# Minibinder interface with a cyclic nucleotide-binding domain-containing protein

The target is a cyclic nucleotide-binding domain-containing protein from Cyanobacteriota.

Target sequence: MTDRRKKALFILGELNNDDLDWIIQKAKKEILQPGATLIYEGRQIDALYIVLKGTLSVLIDPEGHKELARISGGELVGEISFIDTRPPLATVKAIEETHVLAIPRRQLVTKIQHDTGFASRFYYGISLCLSDRMRGTVRRLEYGRSIDEGDTEEEDVNPSVLDNLALAQAKFNWLMQNARG

Starting binder: GSAEKRAALGAINKLASQVRFLAFFFEKAGNSEEEKDELVKAAERLADRLGKEYGIKKKTVKKLKKAAREAKDKTLEEIKKKLDDIIKEAAQ

Co-folded model of the target and the binder:
Amino acid sequence: MTDRRKKALFILGELNNDDLDWIIQKAKKEILQPGATLIYEGRQIDALYIVLKGTLSVLIDPEGHKELARISGGELVGEISFIDTRPPLATVKAIEETHVLAIPRRQLVTKIQHDTGFASRFYYGISLCLSDRMRGTVRRLEYGRSIDEGDTEEEDVNPSVLDNLALAQAKFNWLMQNARG
Amino acid sequence: GSAEKRAALGAINKLASQVRFLAFFFEKAGNSEEEKDELVKAAERLADRLGKEYGIKKKTVKKLKKAAREAKDKTLEEIKKKLDDIIKEAAQ
């Protein structure tokens, strides 16, 4: 059980069994070879992705190969573009063989429109993820302002959220085991 | 008040959903007993914490924790029935 707060776990922690079944039925497992591009900067994406395993690189300047971040198992890709309906600001490429679960954007929108319970759970999960990241950002800014150096960037997470994330890990493992190409 | 009771019922439904998932997961996946025990403990800790946070009756929290432990040995349908009864009783 890890303390790493992966974006997918916030959502999976809120989803019920029927929601997970829907995801398995509609999503497609995709396998990316090293160097393959998952998302092109400026190009509308057609899916929300859950990374099952492997590593993706987020590139701000693909020509200069300037890497902004790395994304691994348990992360989401495309969730911000899904929420605000804007094209991605960065290109995302596989560094190694990477498995993702692709939830088609159109089917996800339709599901949200016709199943208010799913919509409520899905968006609440996203809200928890954004809240957690916002709190982390505020703490880092306060540490910088105090000039108080500490290797004590301890993640102060509500224990109830942590226990829910542990259960969400089981849901992620189930998705990984049952995802199909 | 009414808002507090609604929030408590919401927390109870969330806990029941997690226990229902455990029963489903244990029935479908080849978990080791150690893995099952870890997940049951996580559900029990969540029940205790949400119980305190939302003022859930101690008896209700105990029933939810017992259902979580039973998920290791009972069918999904048996657990779903127990959870429905717990929710119905709490809604009164």

All structures and binding effects here are computed, not measured, and may be mistaken.

## The binder's first helix

The first mutant changes binder Lys14 to Leu and Val19 to Ile, for a predicted loss. Lys14 forms a salt bridge with target Glu14, while Val19 makes no steady contact. The mutant cannot be placed reliably, plausibly because leucine carries no charge, though the two replacements are not separated. The starting design remains the incumbent, the best so far.

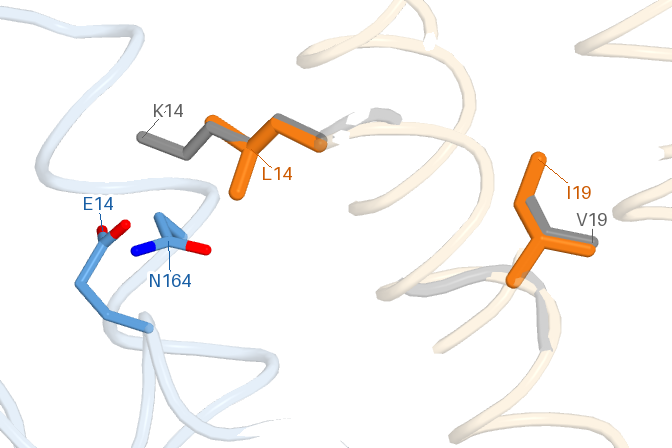
Lys14 to Leu and Val19 to Ile, overlaid on the earlier pose, with old side chains gray, new ones orange, and target Glu14 and Asn164 blue. Throughout, dashed lines are the polar contacts of just the one model drawn; a bond that most other predictions lack is treated as absent in the text.

Changing Phe21 to Leu makes predicted binding much weaker. The phenyl ring lies against target Asn17, Leu20, Ala170 and Lys171, and without it no dependable binding mode emerges. Leucine is probably too small to span that pocket.

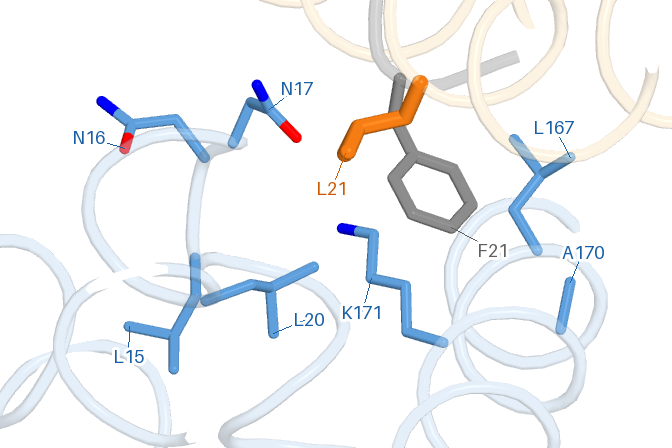
Phe21 to Leu among target Asn17, Leu20, Ala170 and Lys171.

With Gln18 to Glu and Phe21 to Trp, the modelled interface improves, and this mutant becomes the incumbent. Gln18 hydrogen-bonds to target Asn164, Lys171 and the Gly13 backbone. Glu18 trades these bonds for a salt bridge with Lys171 and still rests on target Leu167, while binder Lys14 takes over the bonds to Gly13 and Asn164. Trp21 keeps the same four neighbors as phenylalanine. This pair alone cannot show which replacement helps.

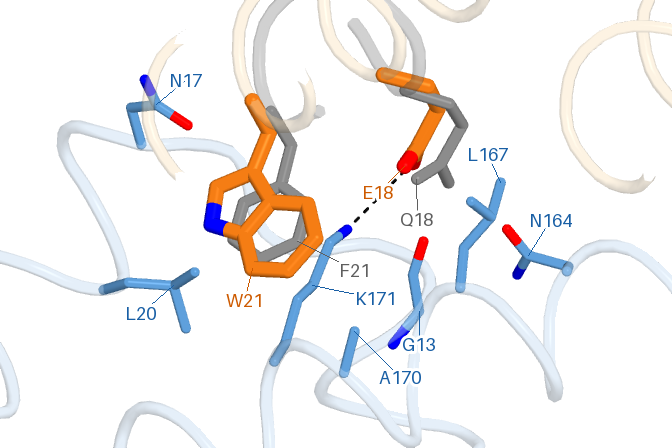
Gln18 to Glu and Phe21 to Trp, with target Gly13, Leu20, Asn164, Leu167 and Lys171.

Replacing Lys14 with Asn is predicted to be very damaging. The model no longer settles on a placement, perhaps because the shorter side chain cannot reach target Gly13 and Asn164 as lysine does.

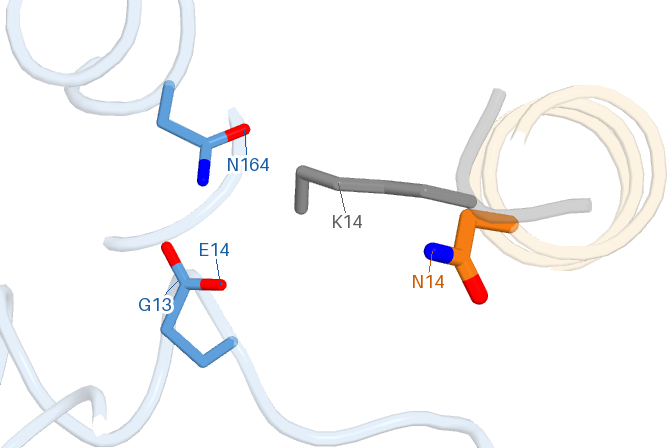
Lys14 to Asn beside target Gly13, Glu14 and Asn164.

## The second helix and the nonpolar center

The Arg49 to Val mutant is less likely to bind, by the model. On the second helix, Arg49 lies against target Pro159 and Ser160 and pairs with Asp163. The mutant docks differently, with Val49 meeting target Val138, Leu141 and Glu142, which suggests that the long, charged arginine helps position the binder.

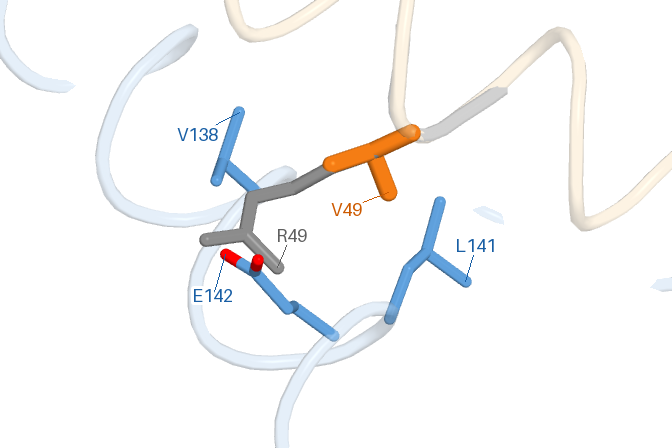
Arg49 to Val, with the old binder overlaid on the new pose, near target Val138, Leu141 and Glu142.

Together, Phe24 to Tyr and Leu46 to Gln bring a large predicted loss. In the incumbent, Phe24 touches target Trp174 and Leu46 touches target Asp163, but the mutant's placement is uncertain. Both replacements add polarity at packing positions, and either could be responsible.

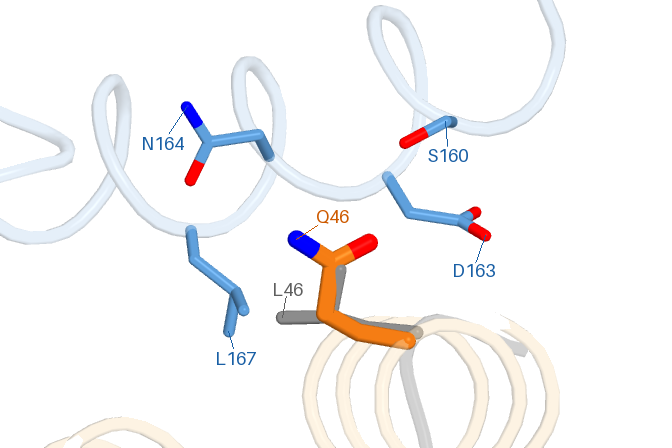
Leu46 to Gln facing target Ser160, Asp163, Asn164 and Leu167.

Returning Trp21 to Phe gives a predicted gain and a new incumbent. Both rings contact target Asn17, Leu20, Ala170 and Lys171, so the contacts do not explain the preference. The design now differs from the start only by Gln18 to Glu, which isolates that replacement as favorable, probably through its pairing with Lys171.

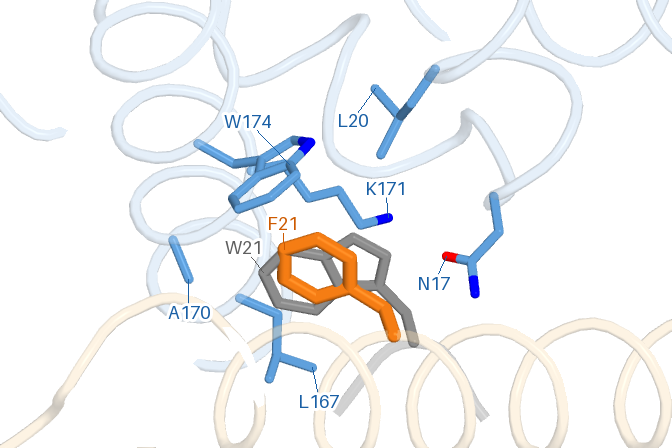
Trp21 to Phe amid target Asn17, Leu20, Ala170, Lys171 and Trp174.

When Lys14 to Tyr is combined with Arg20 to Thr, the modelled interface deteriorates sharply. Lys14 now links target Gly13, Glu14 and Asn164, whereas Arg20 only grazes target Asn17. No reliable complex is obtained. Losing the lysine is the likelier cause, although Thr20 may contribute.

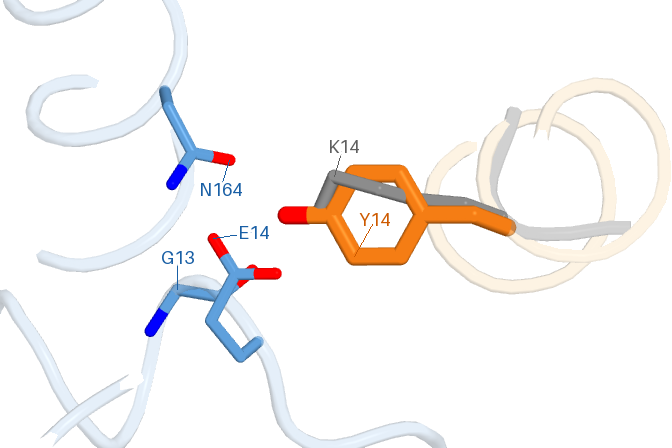
Lys14 to Tyr, overlaid on the earlier pose, with target Gly13, Glu14 and Asn164.

Predicted binding is weaker with Phe25 to Met and Ala43 to Met. Phe25 covers target Ala170 and Trp174, but Met25 reaches only Ala170. Ala43 sits against target Leu167, which Met43 hardly meets, and binder Ala42 loses its contact there too. Added bulk may push the second helix away, though this cannot be separated from the loss of the ring.

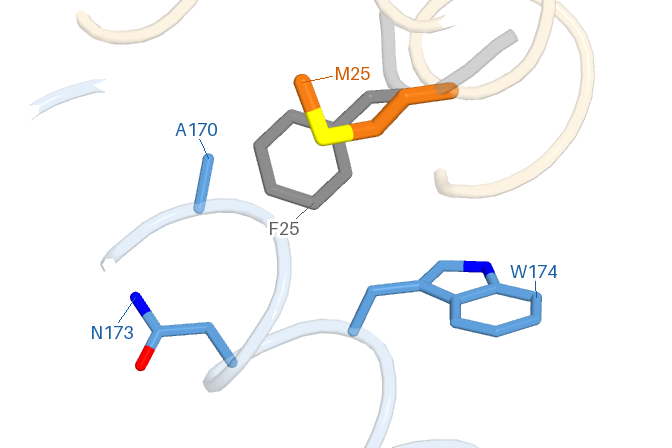
Phe25 to Met next to target Ala170, Asn173 and Trp174.

Phe21 to Leu, now alongside Glu18, is predicted to be highly damaging. The binder shifts, and residue 21 leaves the pocket around target Leu20 and Ala170 for Ile80, Ile83 and Leu130. The added salt bridge apparently cannot make up for the missing ring.

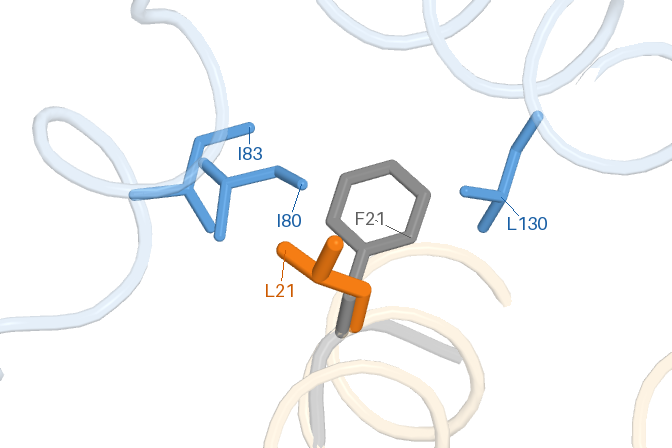
Phe21 to Leu, with the old binder overlaid on the new pose, near target Ile80, Ile83 and Leu130.

## The polar patch around target Asn164

A mutant carrying Ser17 to Arg and Leu46 to Tyr is far less likely to bind, by the model. Light contacts become closer ones: Arg17 with target Asn16, and Tyr46 with target Ser160, Asp163 and Asn164. However, binder Leu39 loses its packing against target Leu167, as does binder Arg45 against Asp163. The larger side chains may gain contact at their neighbors' expense.

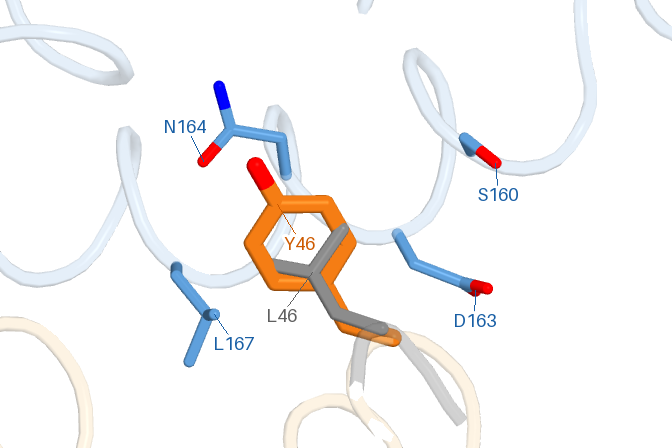
Leu46 to Tyr opposite target Ser160, Asp163, Asn164 and Leu167.

Lys14 to His with Leu46 to Lys produces a steep predicted loss. His14 only brushes target Gly13, giving up lysine's hydrogen bonds and salt bridge. Lys46 hydrogen-bonds to target Asn164, which leucine only skims, but this seems insufficient compensation. Binder Glu18 also loses contact with target Leu167, and binder Arg49 with target Pro159.

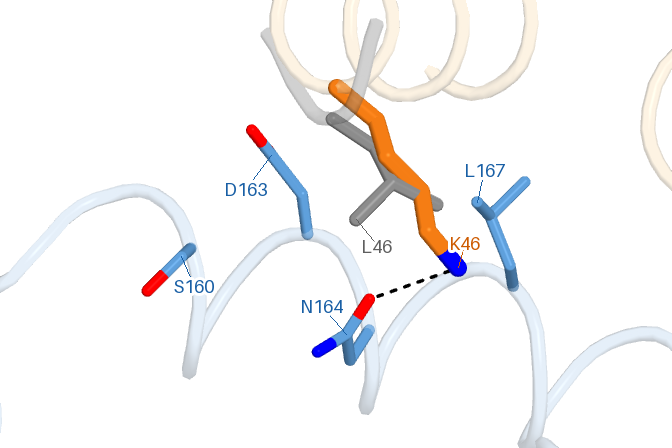
Leu46 to Lys beside target Ser160, Asp163, Asn164 and Leu167.

Changing Lys14 to Arg leaves predicted binding much weaker. Arginine keeps the salt bridge to target Glu14 and the hydrogen bond to Asn164, but misses the Gly13 backbone. Positive charge alone seems not to suffice, and lysine's compact amino group may fit among the three partners better than a broad guanidinium.

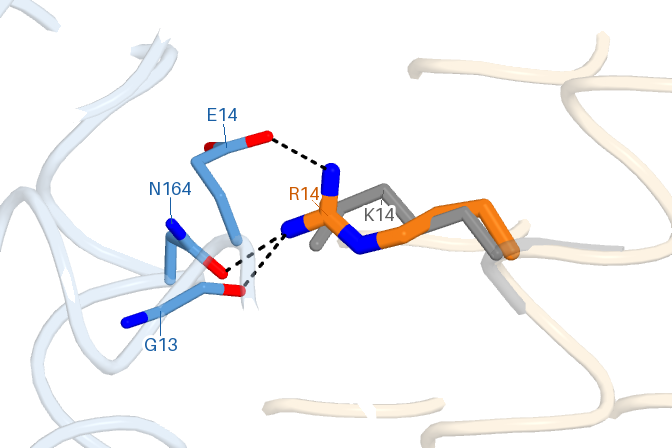
Lys14 to Arg with target Gly13, Glu14 and Asn164.

## Target Trp174 and the face of the first helix

With Phe24 to Leu, the modelled interface improves greatly, and the mutant becomes the incumbent. Both side chains rest on target Trp174, and a backbone hydrogen bond appears between binder Arg20 and target Asn17. The smaller leucine may let the first helix settle closer while preserving the nonpolar contact.

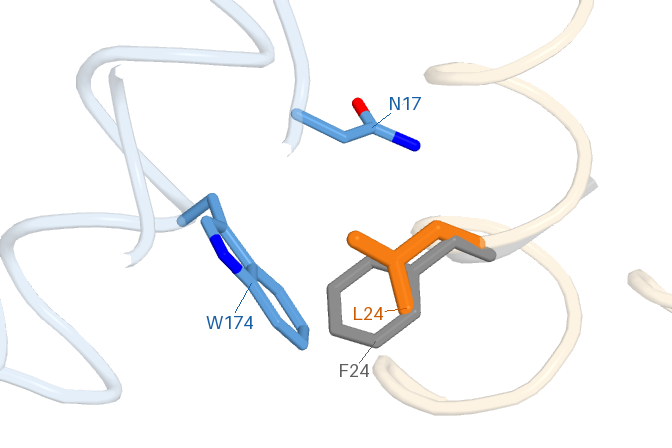
Phe24 to Leu near target Asn17 and Trp174.

The pair Lys28 to Glu and Leu46 to Ala is predicted to be strongly damaging. Lys28 lies along target Trp174, whereas Glu28 hydrogen-bonds to Trp174 and Asn178. Of leucine's light contacts, Ala46 retains only target Asp163. Binder Ser17 and Phe25 gain contacts with target Asn17 and Asn173, respectively, but binder Lys14 loses its bond to target Asn164, and Arg20 its bond to Asn17. The rearrangement appears to cost more than it returns, with neither replacement singled out.

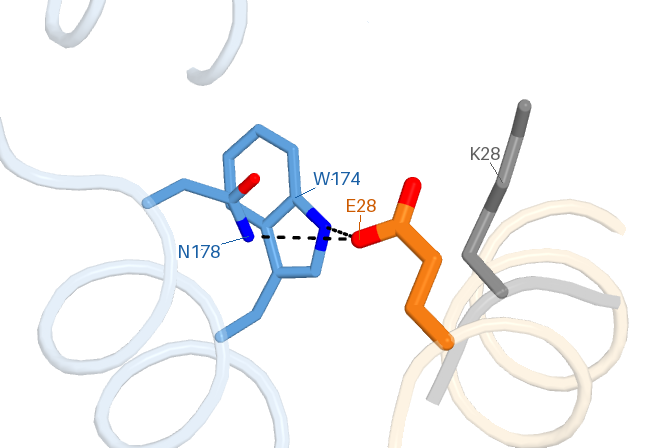
Lys28 to Glu alongside target Trp174 and Asn178.

Lys14 to Thr gives a large predicted loss. Threonine is short and neutral, so it presumably cannot link target Gly13, Glu14 and Asn164, and the model finds no convincing placement. Lys14 does sit near the like charge of target Lys171, but its bonds seem to outweigh that repulsion.

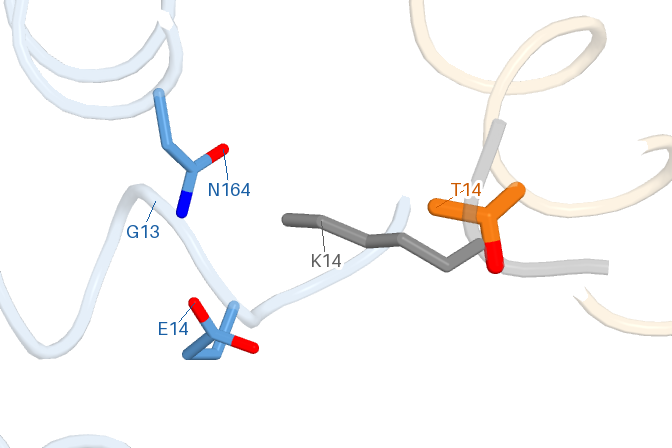
Lys14 to Thr facing target Gly13, Glu14 and Asn164.

Leu24 to Met is predicted to be tolerated, with essentially no change, and the incumbent keeps leucine. Methionine retains the contact with target Trp174 and also reaches Asn17. Either nonaromatic, hydrophobic side chain appears to suit this position.

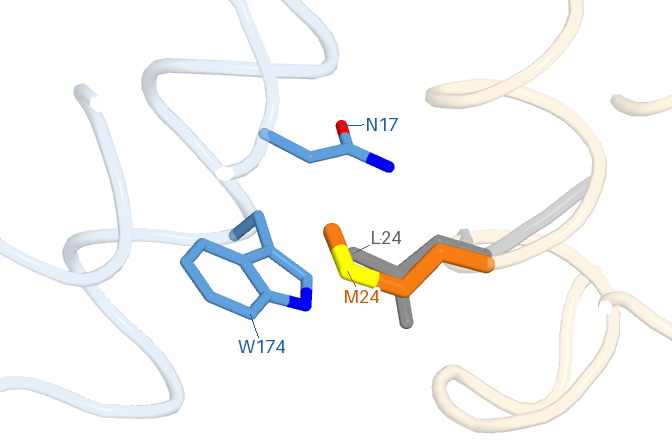
Leu24 to Met beside target Asn17 and Trp174.

After Phe21 to His, the modelled interface deteriorates severely. In the incumbent, Phe21 contacts target Leu20, Ala170, Lys171 and Trp174, and histidine keeps only the last two. Binder Ser17 and Phe25 gain contacts, but Lys14 loses its salt bridge with target Glu14, and Arg20 its bond to target Asn17. A smaller, polar ring probably matches this largely nonpolar pocket poorly.

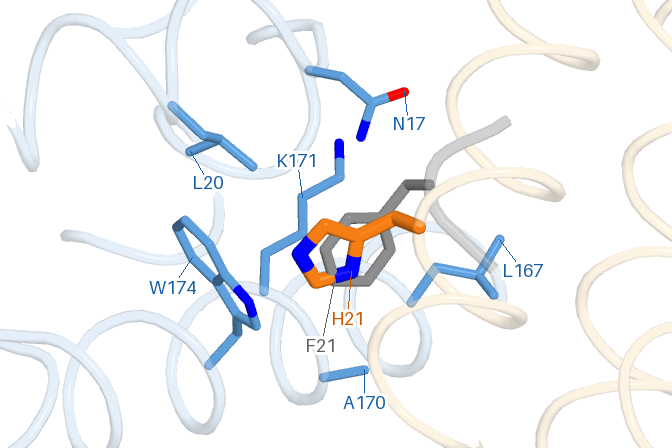
Phe21 to His among target Leu20, Ala170, Lys171 and Trp174.

## The whole interface

The best design of the series carries Gln18 to Glu and Phe24 to Leu, and its predicted binding is much stronger than that of the starting binder.

Final binder: GSAEKRAALGAINKLASEVRFLALFFEKAGNSEEEKDELVKAAERLADRLGKEYGIKKKTVKKLKKAAREAKDKTLEEIKKKLDDIIKEAAQ

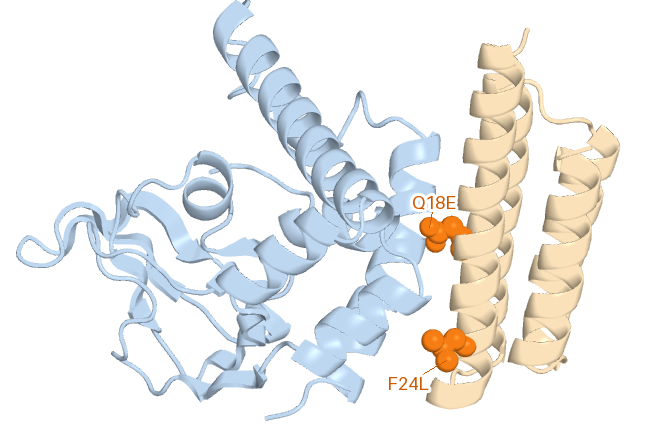
The final complex, with the target pale blue, the binder pale orange, and the changed side chains Glu18 and Leu24 as orange spheres.

The predictions favor a nonpolar center with precisely placed charges beside it. On the binder's first helix, they call for lysine at 14 to link target Gly13, Glu14 and Asn164, glutamate at 18 to pair with target Lys171, and phenylalanine at 21 to fill the pocket by target Leu20 and Ala170. Against target Trp174, they prefer leucine or methionine at 24 to phenylalanine. On the second helix, they favor arginine at 49, which joins Arg45 in pairing with target Asp163.

Binder Phe25, Lys28, Ala43 and Leu46 also look worth keeping, although that evidence comes only from double mutants. The changes to avoid, by the model, are replacing Lys14, even with arginine, putting a smaller, larger or more polar side chain at 21, and probably adding bulk where the second helix meets the target around Leu167.